# Minibinder design against the L-amino acid N-acyltransferase YncA

A tryptophan, paired with a second on the same helix, is the most distinctive residue of this site on YncA, an L-amino acid N-acyltransferase from Intrasporangiaceae. The site also includes charged loops and several strands. All structures and binding effects here are computed predictions, and none is measured.

Target sequence: MPQPEQQQVLVRDATSADGEAVADVFLAARHTAMPWLWSPRTEEEVRWWFGGLPERTDGRVLVAERDGAVVGFAEVLPGELNHLYVDPQAQGGGVGTALFSRATELEPEGFELWTFQRNARARAFYEARGCREVYETDGADNEEREPDVRIAWAPA

Starting design, a 73-residue helical minibinder: NKEEMRRLFDFAKVMRKELRRIKREKGEVSDEDFERAFEALEKEVREEIPPETADLFLSFFRAESKKLMRLLN

Each variant is compared with the working design, the best so far, which changes only where stated. Mutations are always in the binder, and target residues are marked as such.

## Leu56 to Asn and Arg70 to Glu

Computed against the working design, Leu56 to Asn with Arg70 to Glu is negative for binding. Both positions are in helix 3. Asn56 still lies against target Glu45 and Trp48, though it is more polar than leucine. Glu70 keeps target Trp114, but exchanges arginine's salt bridge to target Asp148 for a like charge near target Asp141. Charge reversal beside these acids is a plausible cause, although neither mutation is tested alone.

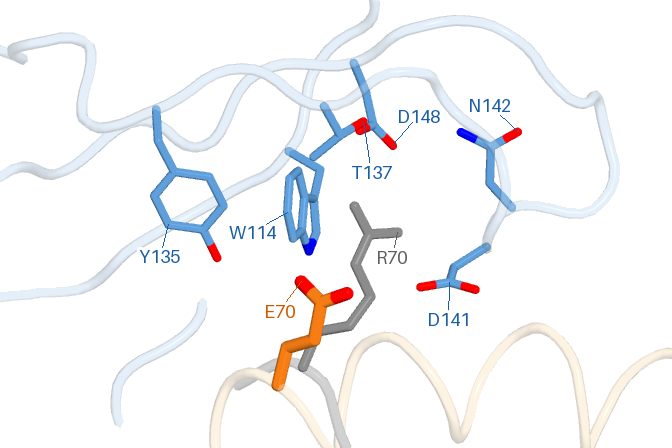
Arg70 to Glu near target Trp114, Asp141 and Asp148, with the old side chain gray, the new one orange and target residues blue. These views use one predicted model apiece and draw its polar contacts as dashes; the description keeps to bonds found in a majority of the models.

## Arg16 to Glu and Leu56 to Lys

If Arg16 to Glu and Leu56 to Lys are introduced, binding is predicted to weaken sharply. The variant cannot be placed reliably on the target. Arg16, in helix 1, normally pairs with target Asp58, which glutamate would be expected to repel, while lysine brings a charge to the nonpolar contact with target Trp48. Either could be responsible.

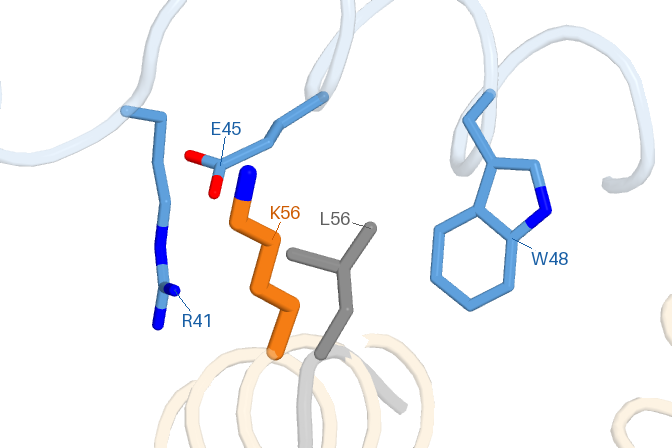
Leu56 to Lys, with target Arg41, Glu45 and Trp48.

## Arg6 to Ala and Phe60 to Leu

From what the model says, Arg6 to Ala with Phe60 to Leu likely leaves binding about the same. Position 6 makes no consistent contact before or after. Leu60 loses target Glu45 but still covers target Arg41, Trp48 and Trp49, suggesting that an aliphatic side chain can do much of the ring's job.

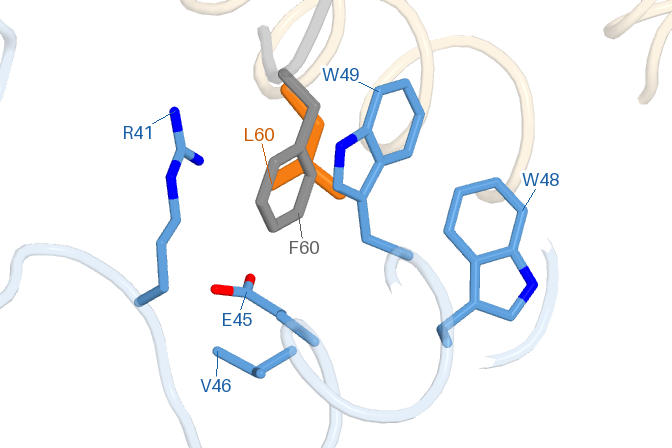
Phe60 to Leu among target Arg41, Glu45, Trp48 and Trp49.

## Phe57 to Leu and Glu64 to Leu

Phe57 to Leu with Glu64 to Leu computes as strongly negative for binding. In the working design, Phe57 rests on target Trp48 and Trp49, and Glu64 on target Trp49. The variant has no dependable pose, so the loss of the ring cannot be separated from the loss of the acid.

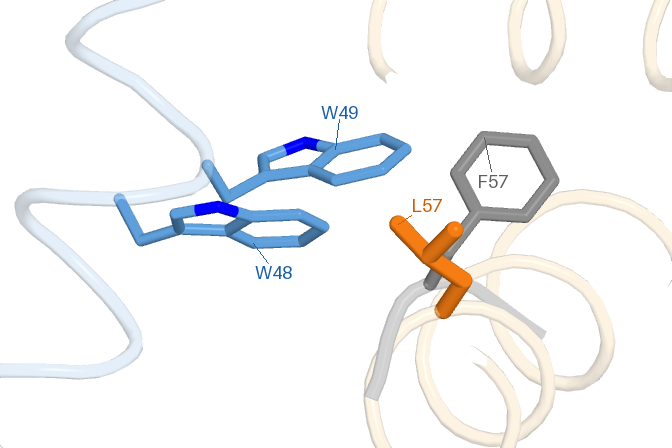
Phe57 to Leu beside target Trp48 and Trp49.

## Lys13 to Arg

If Lys13 to Arg is introduced, predicted binding stays about the same. The helix 1 lysine only grazes the target from Glu55 to Asp58. Arginine keeps the charge and adds a hydrogen bond to the backbone of target Glu55, apparently too little to matter.

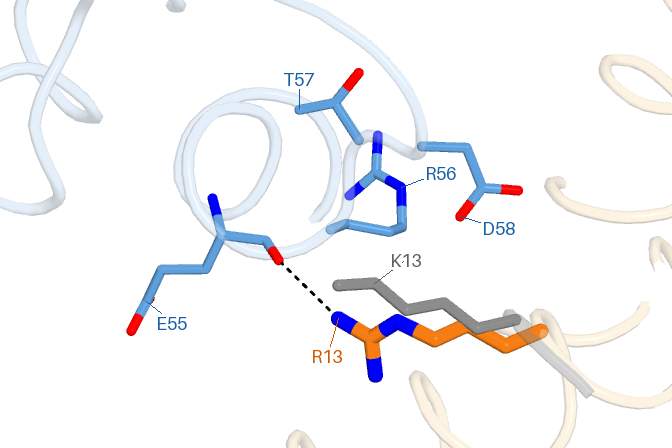
Lys13 to Arg alongside target Glu55, Arg56, Thr57 and Asp58.

## Ser59 to Ala

According to the model, Ser59 to Ala likely diminishes binding. This helix 3 serine hydrogen bonds to target Arg41 through both backbone and side chain. Alanine keeps only the backbone bond, which suggests that the hydroxyl is a useful partner for the arginine.

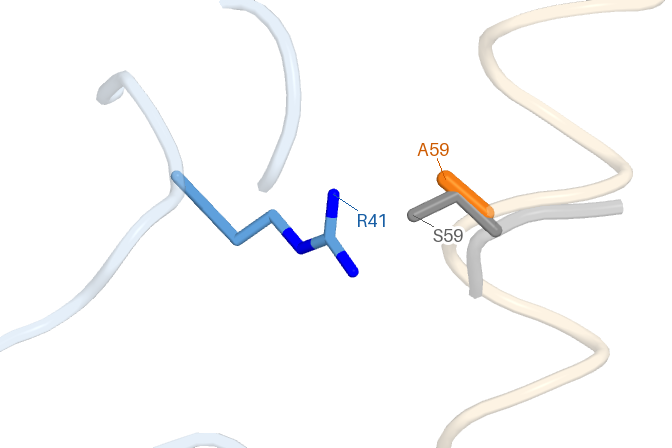
Ser59 to Ala next to target Arg41.

## Asp33 to Glu

Computed against the working design, Asp33 to Glu is strongly positive for binding, and it is carried forward. Neither acid, in helix 2, makes lasting contact with the target. Elsewhere, Lys13 settles against target Asp58, and Arg20 gains a salt bridge to that residue and a contact with target Pro78. Leu8 and Phe60 leave target Trp48, and Leu71 leaves target Glu80. The effect appears indirect, and the contacts do not show how it arises.

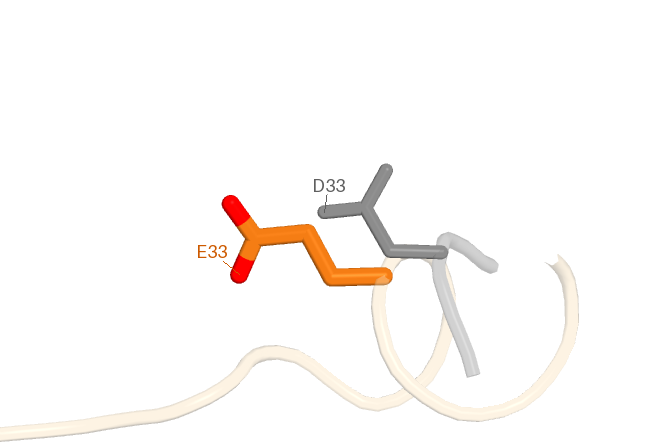
Asp33 to Glu, with no target residue close enough to draw.

## Arg20 to Pro

If Arg20 to Pro is introduced, binding is expected to weaken greatly. The links from position 20 to target Asp58 and Pro78 disappear, as does the hydrogen bond from Glu64 to target Asn82. Proline lacks both the charge and a backbone amide hydrogen, so it may distort helix 1 as well as removing the salt bridge.

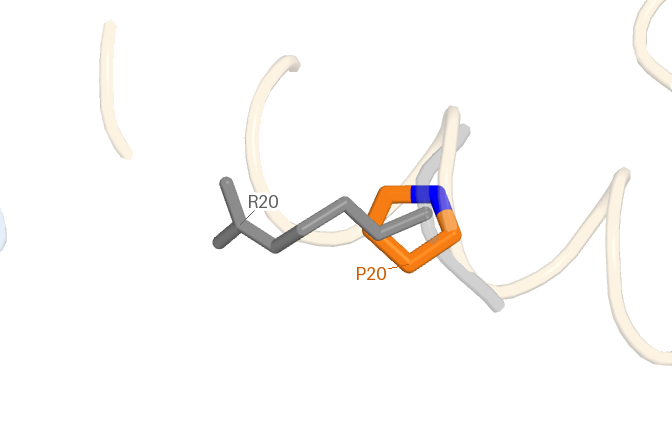
Arg20 to Pro, with the old binder laid onto the new pose and no target residue close enough to draw.

## Leu56 to Ile and Leu68 to Tyr

The model indicates that Leu56 to Ile with Leu68 to Tyr likely diminishes binding a great deal. Ile56 retains target Glu45 and Trp48. Leu68, further along helix 3, sits against target Leu77, Glu80 and Asn82, whereas tyrosine finds no steady partner. The ring may be too large there, though the branching of isoleucine could also contribute.

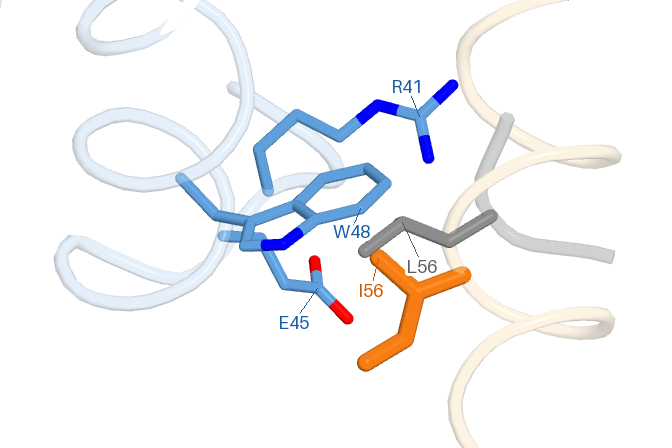
Leu56 to Ile, with target Arg41, Glu45 and Trp48.

## Arg16 to Gly and Leu71 to Ile

Arg16 to Gly with Leu71 to Ile computes as negative for binding. Glycine gives up the salt bridge to target Asp58 and may loosen helix 1. Ile71 touches target Glu80 but lacks the backbone hydrogen bond that Leu71 makes to target Tyr135. The two effects cannot be told apart.

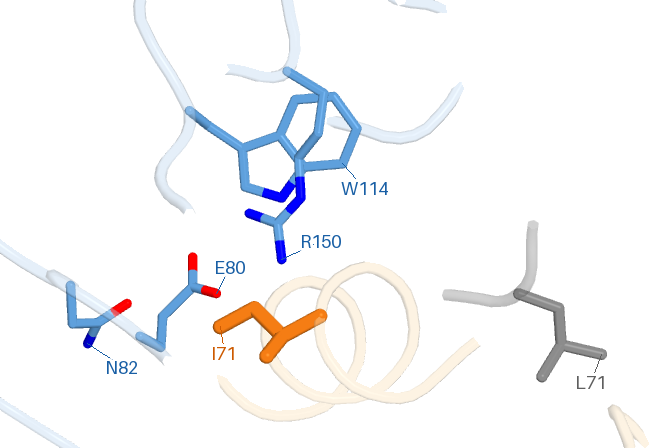
Leu71 to Ile near target Glu80, Asn82, Trp114 and Arg150, with the old binder laid onto the new pose.

## Lys23 to Phe

If Lys23 to Phe is introduced, binding is predicted to weaken. The mutation removes a helix 1 positive charge near target Arg150, but the ring finds nothing to rest on. Lys13 also loses target Asp58, and Arg20 loses target Pro78. These losses may outweigh any relief of repulsion.

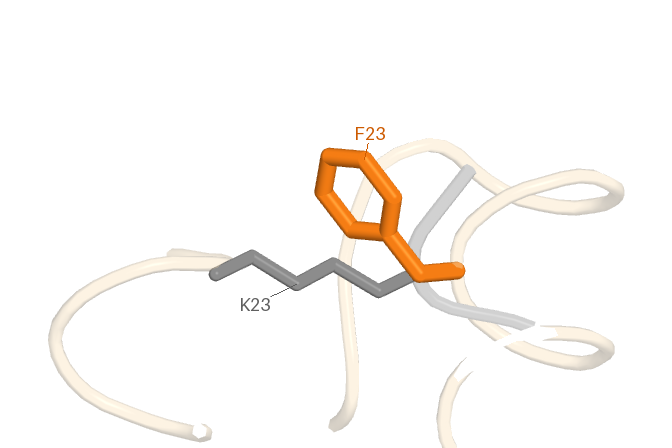
Lys23 to Phe, with the old binder laid onto the new pose and no target residue close enough to draw.

## Glu64 to Ile and Lys67 to Met

From what the model says, Glu64 to Ile with Lys67 to Met likely weakens binding severely. In the working design, Glu64 hydrogen bonds to target Asn82 and His83, while Lys67 bonds to target Asn82 and lies on target Trp114. The variant has no trustworthy pose, plausibly because nonpolar side chains cannot satisfy this polar patch.

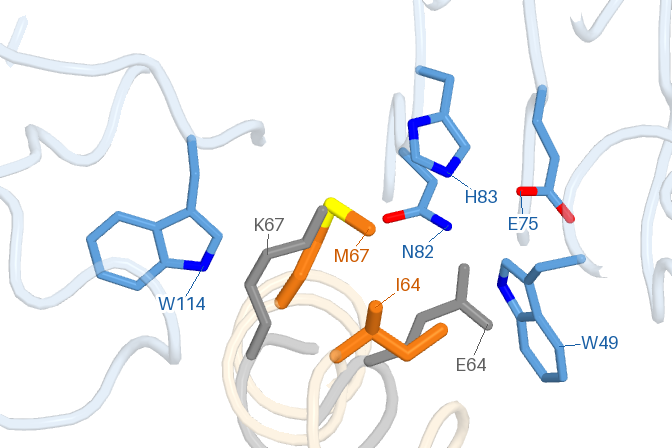
Glu64 to Ile and Lys67 to Met, laid onto the earlier design's pose, with target Trp49, Glu75, Asn82, His83 and Trp114.

## Lys67 to Ile

Computed against the working design, Lys67 to Ile is negative for binding. Isoleucine still touches target Trp114 but loses the backbone hydrogen bond to it, along with the side-chain bond to target Asn82. Lysine probably suits this spot because it combines a nonpolar stem with a polar tip.

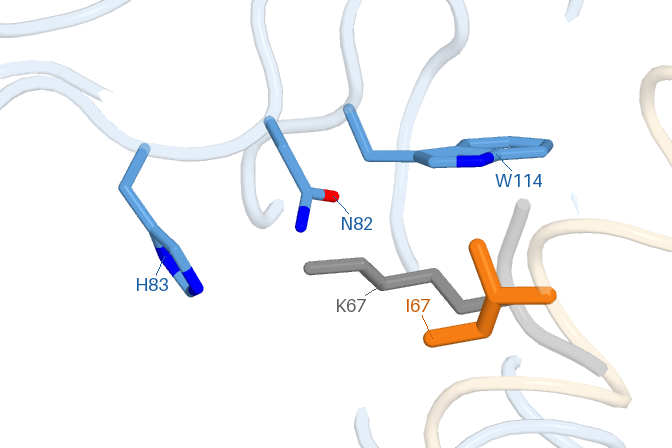
Lys67 to Ile beside target Asn82, His83 and Trp114.

## Phe9 to Val and Glu64 to Ser

If Phe9 to Val and Glu64 to Ser are introduced, predicted binding weakens. Val9, in helix 1, keeps target Glu55 and Arg56 but offers less surface. Ser64 only brushes target Trp49 and seems too short to bond with target Asn82 or His83. Either change could explain the decline.

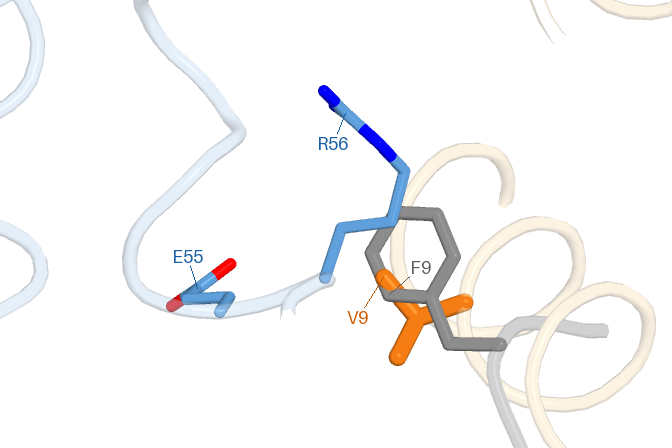
Phe9 to Val against target Glu55 and Arg56.

## Phe57 to Ile

According to the model, Phe57 to Ile likely diminishes binding. Phenylalanine spans target Trp48 and Trp49, while isoleucine reaches only the first. Arg16 gains a salt bridge to target Glu80, but Arg20 loses its bridge to target Asp58, and Leu68 leaves target Leu77 and Glu80. A smaller anchor may let the binder shift.

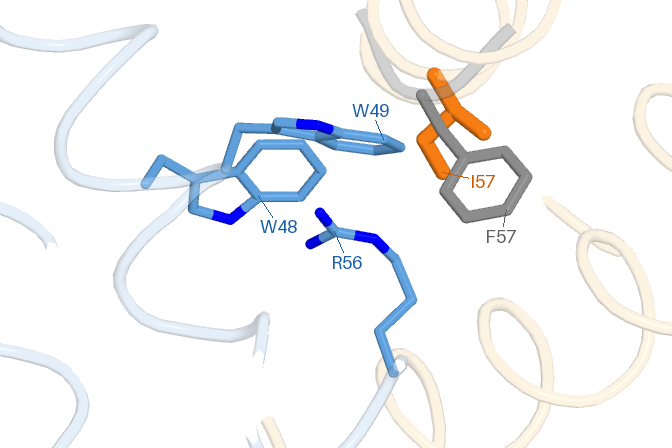
Phe57 to Ile, with target Trp48, Trp49 and Arg56.

## Phe57 to Met

Phe57 to Met computes as negative for binding. Although longer and more flexible than isoleucine, methionine also keeps target Trp48 and misses target Trp49, and Leu68 again loses target Leu77 and Glu80. Together, these variants suggest that bridging the tryptophans takes a broad, flat ring.

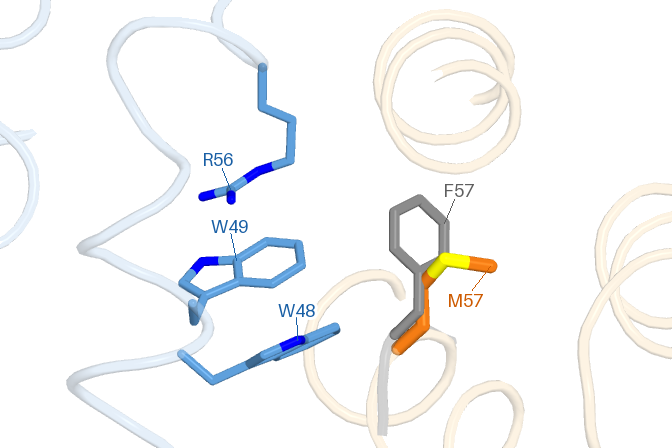
Phe57 to Met, with target Trp48, Trp49 and Arg56.

## Glu64 to Asp and Met69 to Phe

If Glu64 to Asp and Met69 to Phe are introduced, binding is predicted to improve, and both are carried forward. The shorter acid keeps its hydrogen bond to target Asn82, gives up target His83 and no longer crowds the like-charged target Glu75. Position 69 has no regular target contact in either form. Nearby, Lys67 bonds to the backbone of target Asn82, Leu72 meets target Trp114, and the backbone of Asn73 bonds to target Tyr135. The end of helix 3 may be better seated, but neither mutation can be credited alone.

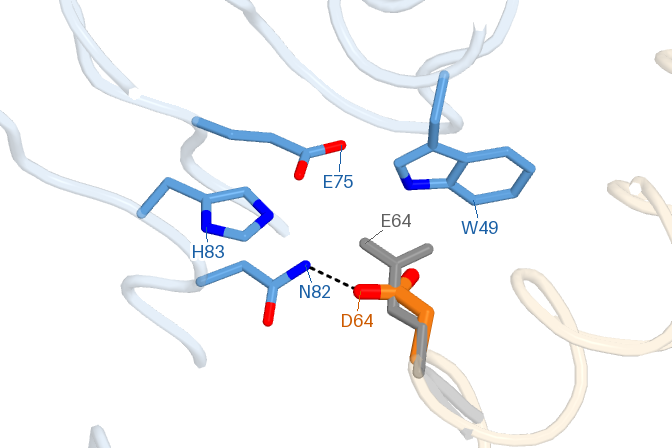
Glu64 to Asp among target Trp49, Glu75, Asn82 and His83.

## Phe61 to Trp and Ser65 to Ala

From what the model says, Phe61 to Trp with Ser65 to Ala likely enhances binding, and both are kept. Position 61 trades target Trp49 for target Arg56, whose charge an indole ring suits well. Met5 now meets target Trp49 and Gly52, although Arg20 loses its salt bridge to target Asp58. Position 65 stays off the target, and alanine may simply steady helix 3. Their separate contributions are unknown.

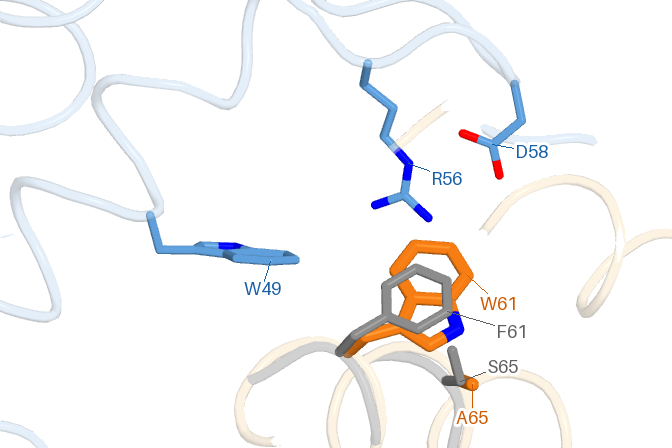
Phe61 to Trp and Ser65 to Ala, with target Trp49, Arg56 and Asp58.

## The resulting design

The best design overall carries Asp33 to Glu, Phe61 to Trp, Glu64 to Asp, Ser65 to Ala and Met69 to Phe. It is predicted to bind far better than the starting design, with a confidently modelled interface.

Final sequence: NKEEMRRLFDFAKVMRKELRRIKREKGEVSDEEFERAFEALEKEVREEIPPETADLFLSFWRADAKKLFRLLN

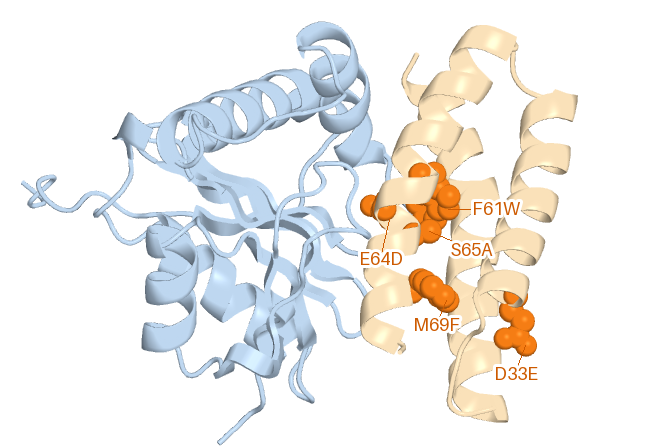
The whole final complex, with the target pale blue, the binder pale orange and side chains that differ from the start as orange spheres.

## What the target wants from a binder

Over target Trp48 and Trp49, the predictions favor a hydrophobic surface centered on Phe57 and supported by Met5, Phe9, Leu56 and Phe60. Position 60 appears to tolerate leucine. Beside this patch, they favor Ser59 for target Arg41 and, tentatively, Trp61 for target Arg56.

At the target's strands, they favor polar side chains: Lys67 for target Asn82 and Trp114, and an acid at position 64. In the final model, Asp64 bonds to target Asn82 and forms a salt bridge with target Arg56, though it again lies near target Glu75. Arginine appears to suit position 16, facing target Asp58 and Glu80, position 20, on target Pro78, and position 70, facing target Asp148. Away from the interface, Glu33 is favored for reasons the contacts leave open.

The predictions argue against aliphatic residues at positions 57 and 67, alanine at 59, proline at 20 and phenylalanine at 23. On the weaker evidence of paired mutations, they also disfavor replacing Leu56, tyrosine at 68, losing the acid at 64, and reversing the charge at 16 or 70.